Fitting a nanobody to a helical face of RusA

An exposed helix poses an awkward chemical problem for a binder. Its greasy side chains sit right beside polar and charged ones, so a partner must cover the former without stranding the latter away from water. The site considered here, on the endodeoxyribonuclease RusA, is such a surface, and the binder is a 119-residue nanobody. All structures and binding effects described here are predicted by computation, and none has been measured.

The target sequence: MCRFIITGETPAKKNSRIVLKGGRNIPSGRYRKWHTAARIEINSQLLLLKKEKETMPIEREIRIKMTFYHGDNRRRDSDNGASSILDLLTDCKVIKDDKWQIVRLLEIRNFYEKSNPRCLVEIDAYDE

The starting nanobody: QVQLQESGGGLVQAGGSLRLSCAASGFIDSIELTGWYRQAPGKEREFVAAINRDGDTNYADSVKGRFTISRDNAKNTVYLQMNSLKPEDTAVYYCAAYQDEPDYYDDYWGQGTQVTVSS

The predicted pose of the binder on its target:
């Protein structure tokens, strides 16, 4: 269905919240900076995907493959950036929701590539 | 409901500069992103540069350091300053915008403006 490249090291969502006065909870500066840049990248790519964009946000059953190229060798859980990517796709209205009824298969691959950290996101129909 | 009008294209020698303008009118309040795309003969349309509501920018690698996107909110106009132009920058340049509404995305395109860079 479509592919996106998201430049940079994808931050973990888990530890990226800051509690404000009044109990409000917002993303950290690092997460917000990443998210802003990633939204521009997704949105810039969406303008070239006219036919696919007519079916967005996607509500049908899909599989998503996330290939992370890490810029360092720091210890991370194998799914460390996955929720950040799912939130990004939802916030950009690529997918309607990241619930299992829509995202039937989530494949995560991790590699090291110091010179060009990034995430390749591939979305295809689920037909299993 | 959004109309985009491009201007500023033309013929320029290699190493020269041009500034493209994209004036937006209509229901522009919900425009999330405005960008420039280009299409050379026989090639697919490609991304050049974009600017979002908050003024954050993104550039294609081939134009980084040479092209600058900017916005004048008072005139509802987005500019592309193109410096150090090369023959490979020759293309029709399109302004595009999309609106981010809760239930839908709409995109709008200008008519295109020709940029020709002679050697």

Residues are numbered sequentially along each chain, not by an antibody scheme. At the start, the nanobody's CDR1 and CDR2 loops gather around target Ile40, its framework meets target Ser44, Leu47 and Leu48, and CDR3 reaches from the helix to target Lys93. Each round makes one replacement in the baseline, the best design so far.

1. What does glycine in place of Pro102 do, given that this CDR3 proline only grazes target Lys93? The variant outperforms the start in silico and becomes the baseline. The backbone of Gly102 hydrogen-bonds to Lys93, while binder Tyr105 gives up its packing against Lys93 and its hydrogen bonds to the backbone of target Cys92 and Lys93. Proline restricts the backbone, so glycine probably frees the loop to settle into a more suitable shape.

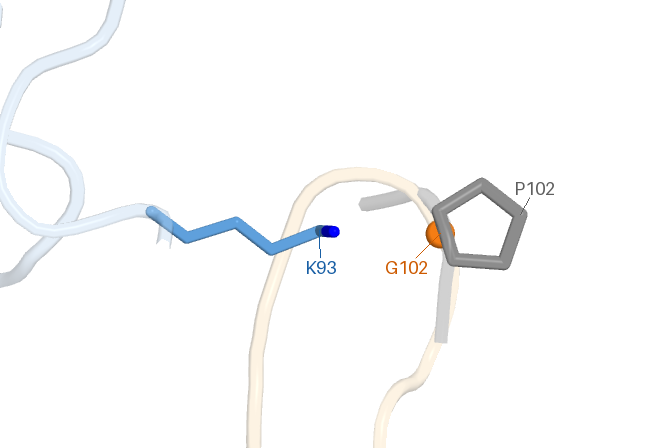
Glycine (orange) in place of Pro102 (gray), with target Lys93 (blue). Here and below, any dashes link polar atoms that lie close in one sampled model; the text follows the consensus of the predictions, so the two can differ.

2. How does methionine fare in place of Tyr104, a CDR3 residue resting against target Pro57? It underperforms in silico, and tyrosine stays. The methionine makes only glancing contact with target Met56. Aromatic rings often stack well on proline, and a flexible chain may be a poor substitute for that flat surface.

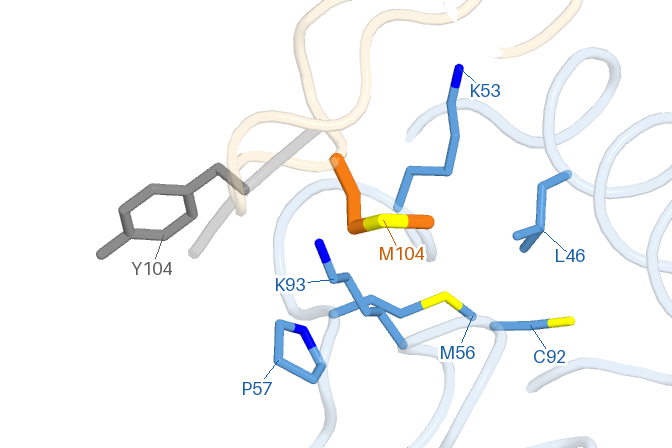
Methionine in place of Tyr104, with the two binders overlaid near target Met56, Pro57 and Lys93.

3. Asn52 in CDR2 lies against target Ile40, so what happens with isoleucine in its place? In silico, the variant underperforms by a wide margin and is set aside. The prediction yields no reliable binding arrangement, so there are no new contacts to read. One possibility is that a branched, nonpolar side chain disturbs the shape of CDR2, even with a greasy partner nearby.

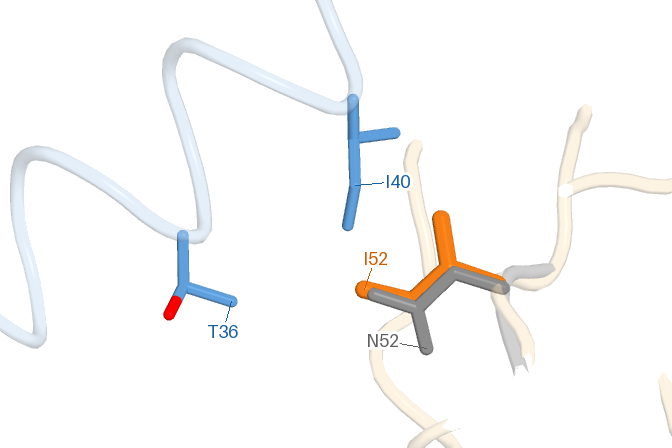
Isoleucine in place of Asn52, laid onto the baseline's pose beside target Thr36 and Ile40.

4. What comes of glutamate in place of Asp100, the CDR3 residue that forms a salt bridge with target Lys93? The two designs perform about equally in silico, and aspartate is kept. The longer glutamate pairs with target Arg39 instead, and binder Tyr105 gains contact with target Lys53. Exchanging one salt bridge for another appears to be an even trade.

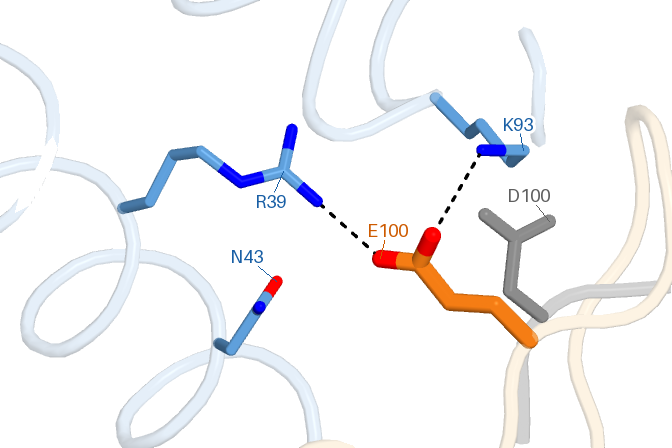
Glutamate in place of Asp100, with target Arg39, Asn43 and Lys93.

5. Ser30 in CDR1 has no lasting contact with the target, so how does asparagine do in its place? It outperforms the baseline in silico and is carried forward. Asn30 has no lasting contact either, but binder Tyr98 now meets target Leu46 and Lys53, and binder Tyr105 hydrogen-bonds to target Arg39. The effect may be indirect, though the contacts do not explain how it reaches CDR3.

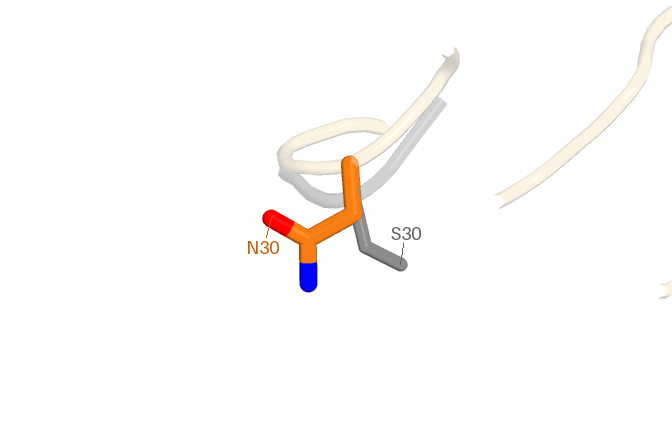
Asparagine in place of Ser30, with no target residue near enough to draw.

6. What about phenylalanine in place of Asn58, a CDR2 residue that touches target Ile40 and hydrogen-bonds to target Ser44? This replacement underperforms heavily in silico and is dropped. The nanobody is modelled in a different pose, with the ring against target Ile26 and Pro27. Phenylalanine cannot supply the hydrogen bond and is likely too bulky for the original arrangement.

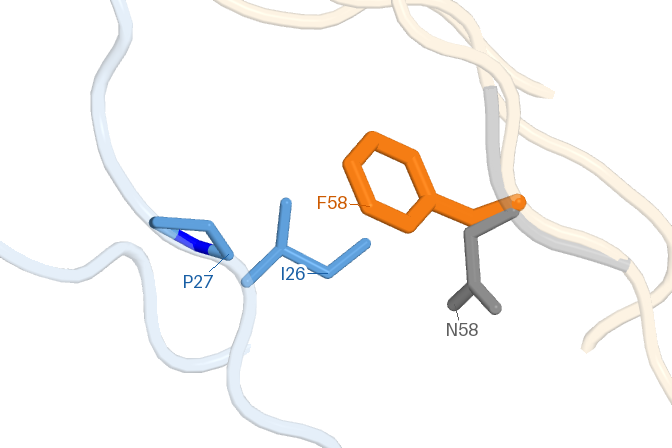
Phenylalanine in place of Asn58, with the two binders overlaid near target Ile26 and Pro27.

7. How does the design respond to glutamine in place of Gly102, whose backbone hydrogen-bonds to target Lys93? It underperforms in silico, so glycine remains. Gln102 merely brushes Lys93, binder Asn58 loses its hydrogen bond to target Ser44, and binder Tyr98 leaves target Lys53. With both proline and glutamine behind glycine, this loop seems to favor a backbone shape that glycine adopts most easily.

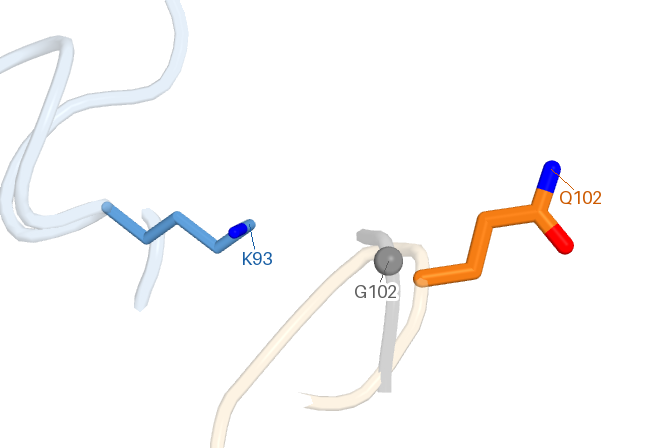
Glutamine in place of Gly102, with target Lys93.

8. Tyr98 in CDR3 contacts target Asn43, Leu46, Leu47 and Lys53, so what follows from leucine in its place? Leucine outperforms tyrosine in silico and joins the baseline. It keeps those contacts except Lys53. Binder Leu33 gains contact with target Asn43 and binder Tyr105 with target Leu46, while binder Asp107 eases away from target Leu47. A compact hydrophobic side chain plausibly nests better among the helix's leucines and lets its neighbors close in.

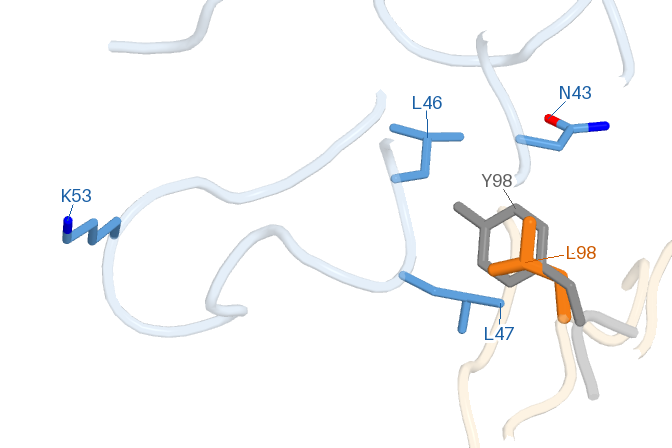
Leucine in place of Tyr98, with target Asn43, Leu46, Leu47 and Lys53.

9. What is the effect of lysine in place of Thr57, a CDR2 residue that just skims target Ile40? The variant runs about level with the baseline in silico and is not adopted. Lysine skims Ile40 in the same way, which suggests that the side chain faces mostly water, where a charge costs little.

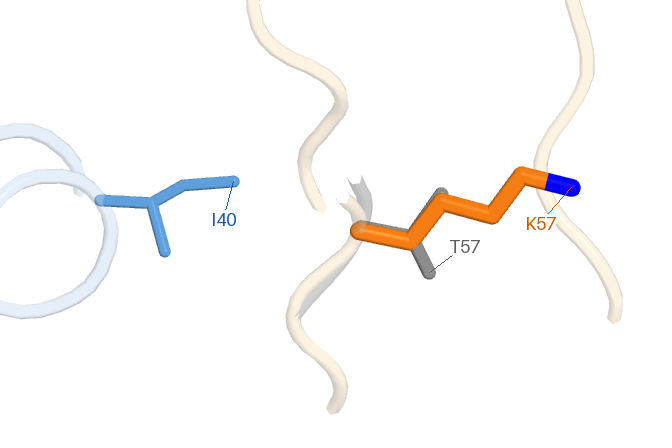
Lysine in place of Thr57, with target Ile40.

10. How does threonine perform in place of Leu98, which sits against target Asn43, Leu46 and Leu47? It underperforms sharply in silico, and leucine stays. Thr98 holds no consistent contact with the target, and the nanobody shifts position. Threonine is probably too short and too polar to cover this hydrophobic patch.

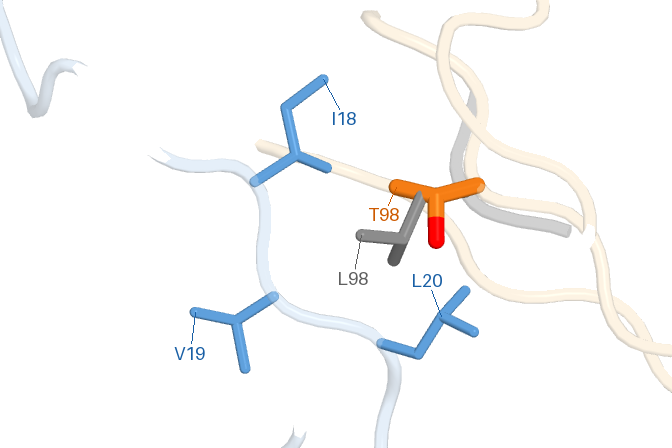
Threonine in place of Leu98, with the two binders overlaid near target Ile18, Val19 and Leu20.

11. What does glutamine do in place of Asn52, the CDR2 neighbor of target Ile40? The result underperforms in silico, leaving the baseline unchanged. Gln52 keeps the Ile40 contact and adds a hydrogen bond to target Asn43. However, binder Leu33 loses its hold on Ile40, and binder Glu44 comes near the like-charged target Glu52. The longer side chain may buy its hydrogen bond at the expense of the surrounding fit.

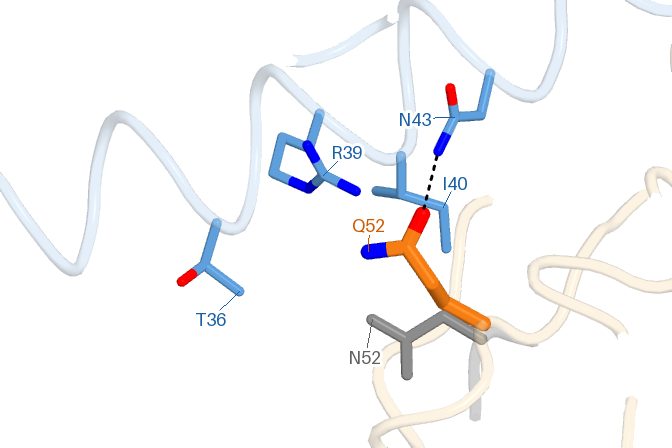
Glutamine in place of Asn52, with target Thr36, Arg39, Ile40 and Asn43.

12. Ala50 in CDR2 lightly touches target Ser44, so what happens with serine in its place? The variant underperforms severely in silico and is discarded. No dependable pose emerges, so contacts cannot explain the result. The added hydroxyl may be buried without a hydrogen-bond partner in a space that suits a methyl group.

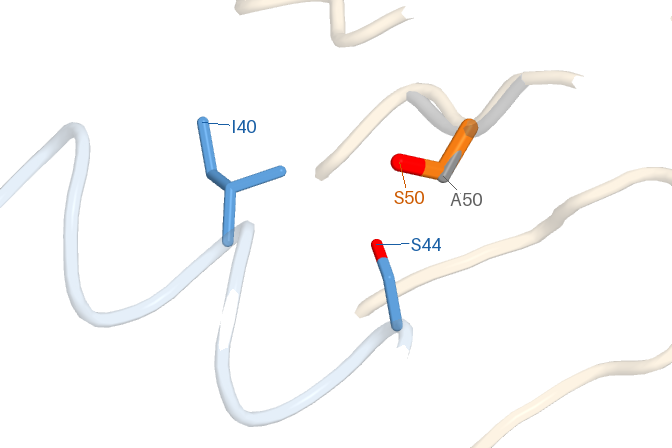
Serine in place of Ala50, laid onto the baseline's pose beside target Ile40 and Ser44.

13. What about proline in place of Asp107, a CDR3 residue now in only faint contact with target Leu47 and Lys51? It roughly matches the baseline in silico, and aspartate is retained. Proline makes the same faint contacts, so the charge seems dispensable here. Binder Leu33 loses contact with target Ile40 and binder Asn58 its hydrogen bond to target Ser44, which suggests that neither interaction alone decides an outcome.

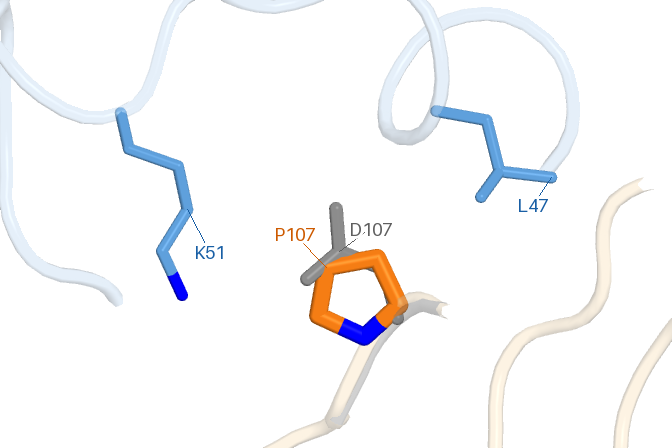
Proline in place of Asp107, with target Leu47 and Lys51.

14. How does tryptophan fare in place of Tyr104, which at this stage only brushes target Met56, Pro57 and Lys93? Neither design clearly outperforms the other in silico, so tyrosine stays. Tryptophan brushes the same residues. Taken with the methionine result, this hints that an aromatic ring is useful here but a larger one adds nothing.

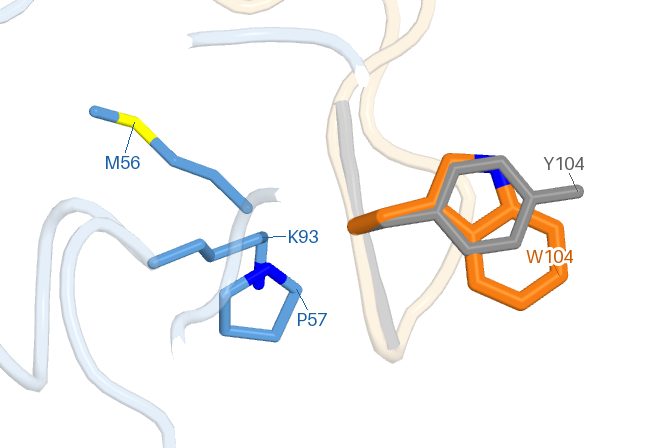
Tryptophan in place of Tyr104, with target Met56, Pro57 and Lys93.

15. What comes of serine in place of Asn52, where CDR2 leans on target Ile40? In silico it is close to a tie, and the baseline keeps asparagine. Serine preserves the Ile40 contact. Since isoleucine and glutamine both fall behind, the position appears to want a side chain that is both small and polar.

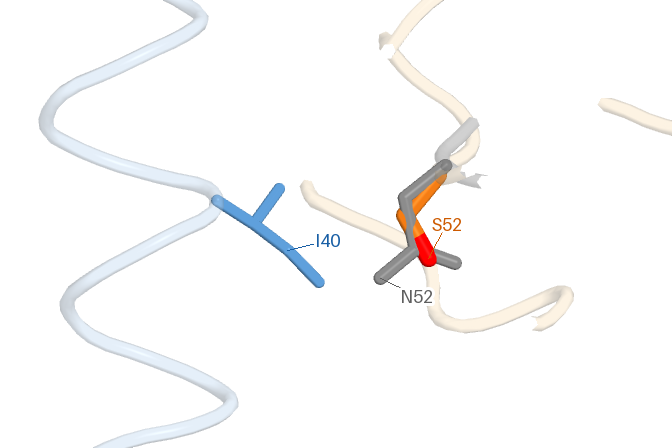
Serine in place of Asn52, with target Ile40.

16. Leu98 covers target Asn43, Leu46 and Leu47, so how does tryptophan do in its place? It underperforms greatly in silico, and leucine is kept. Trp98 retains those contacts, reaches target Lys50 and hydrogen-bonds to the backbone of Asn43, while binder Tyr105 loses contact with target Leu46. The contacts alone do not explain so large a drop, but the big ring may crowd CDR3, which would also fit leucine's advantage over tyrosine.

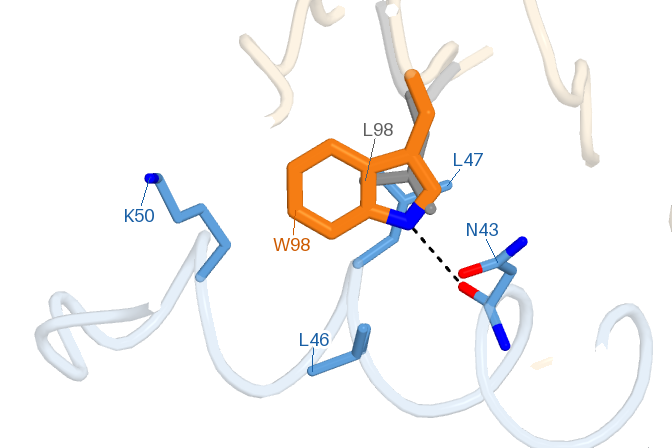
Tryptophan in place of Leu98, with target Asn43, Leu46, Leu47 and Lys50.

The best design is the baseline set in round 8, with asparagine in place of Ser30, leucine in place of Tyr98 and glycine in place of Pro102. It far outperforms the start in silico, and its interface is predicted with confidence.

Its sequence: QVQLQESGGGLVQAGGSLRLSCAASGFIDNIELTGWYRQAPGKEREFVAAINRDGDTNYADSVKGRFTISRDNAKNTVYLQMNSLKPEDTAVYYCAALQDEGDYYDDYWGQGTQVTVSS

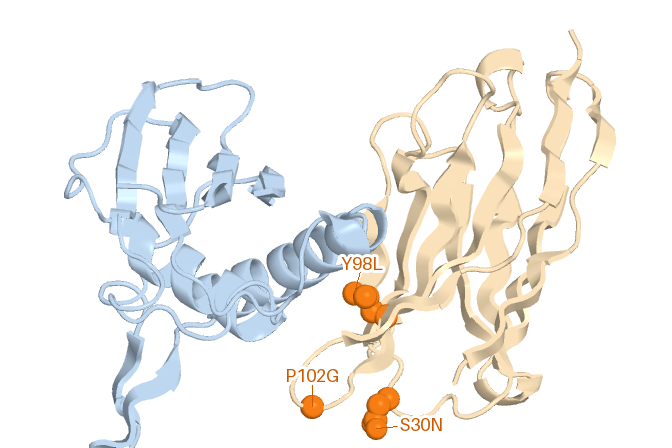
The final complex, with RusA in pale blue, the nanobody in pale orange and the side chains that differ from the start as orange spheres.

For this target, the predictions favor hydrophobic cover along the helix. Binder Leu33 lies on target Ile40 and Asn43, while binder Tyr37, Ala96, Leu98 and Trp109 surround target Leu47. Framework Phe47 and Arg45 extend the cover to target Ser44 and Leu48, respectively. Position 98 does best with a medium-sized aliphatic side chain. In CDR2, near target Ile40 and Ser44, the preference is for compact residues: alanine at 50, asparagine or serine at 52, and asparagine at 58.

Around that core, the predictions favor polar partners for the target's positive charges. Binder Glu32 and Tyr105 engage target Arg39, while binder Asp100 and the backbone of Gly102 engage target Lys93. Either acidic residue serves at 100, glycine is preferred at 102 and an aromatic ring at 104, and asparagine at 30 seems to help indirectly. Positions 57 and 107 tolerate the replacements tried. The changes to avoid are large rings at 58 or 98, a short polar residue at 98, a longer or greasier side chain at 52, and a hydroxyl at 50.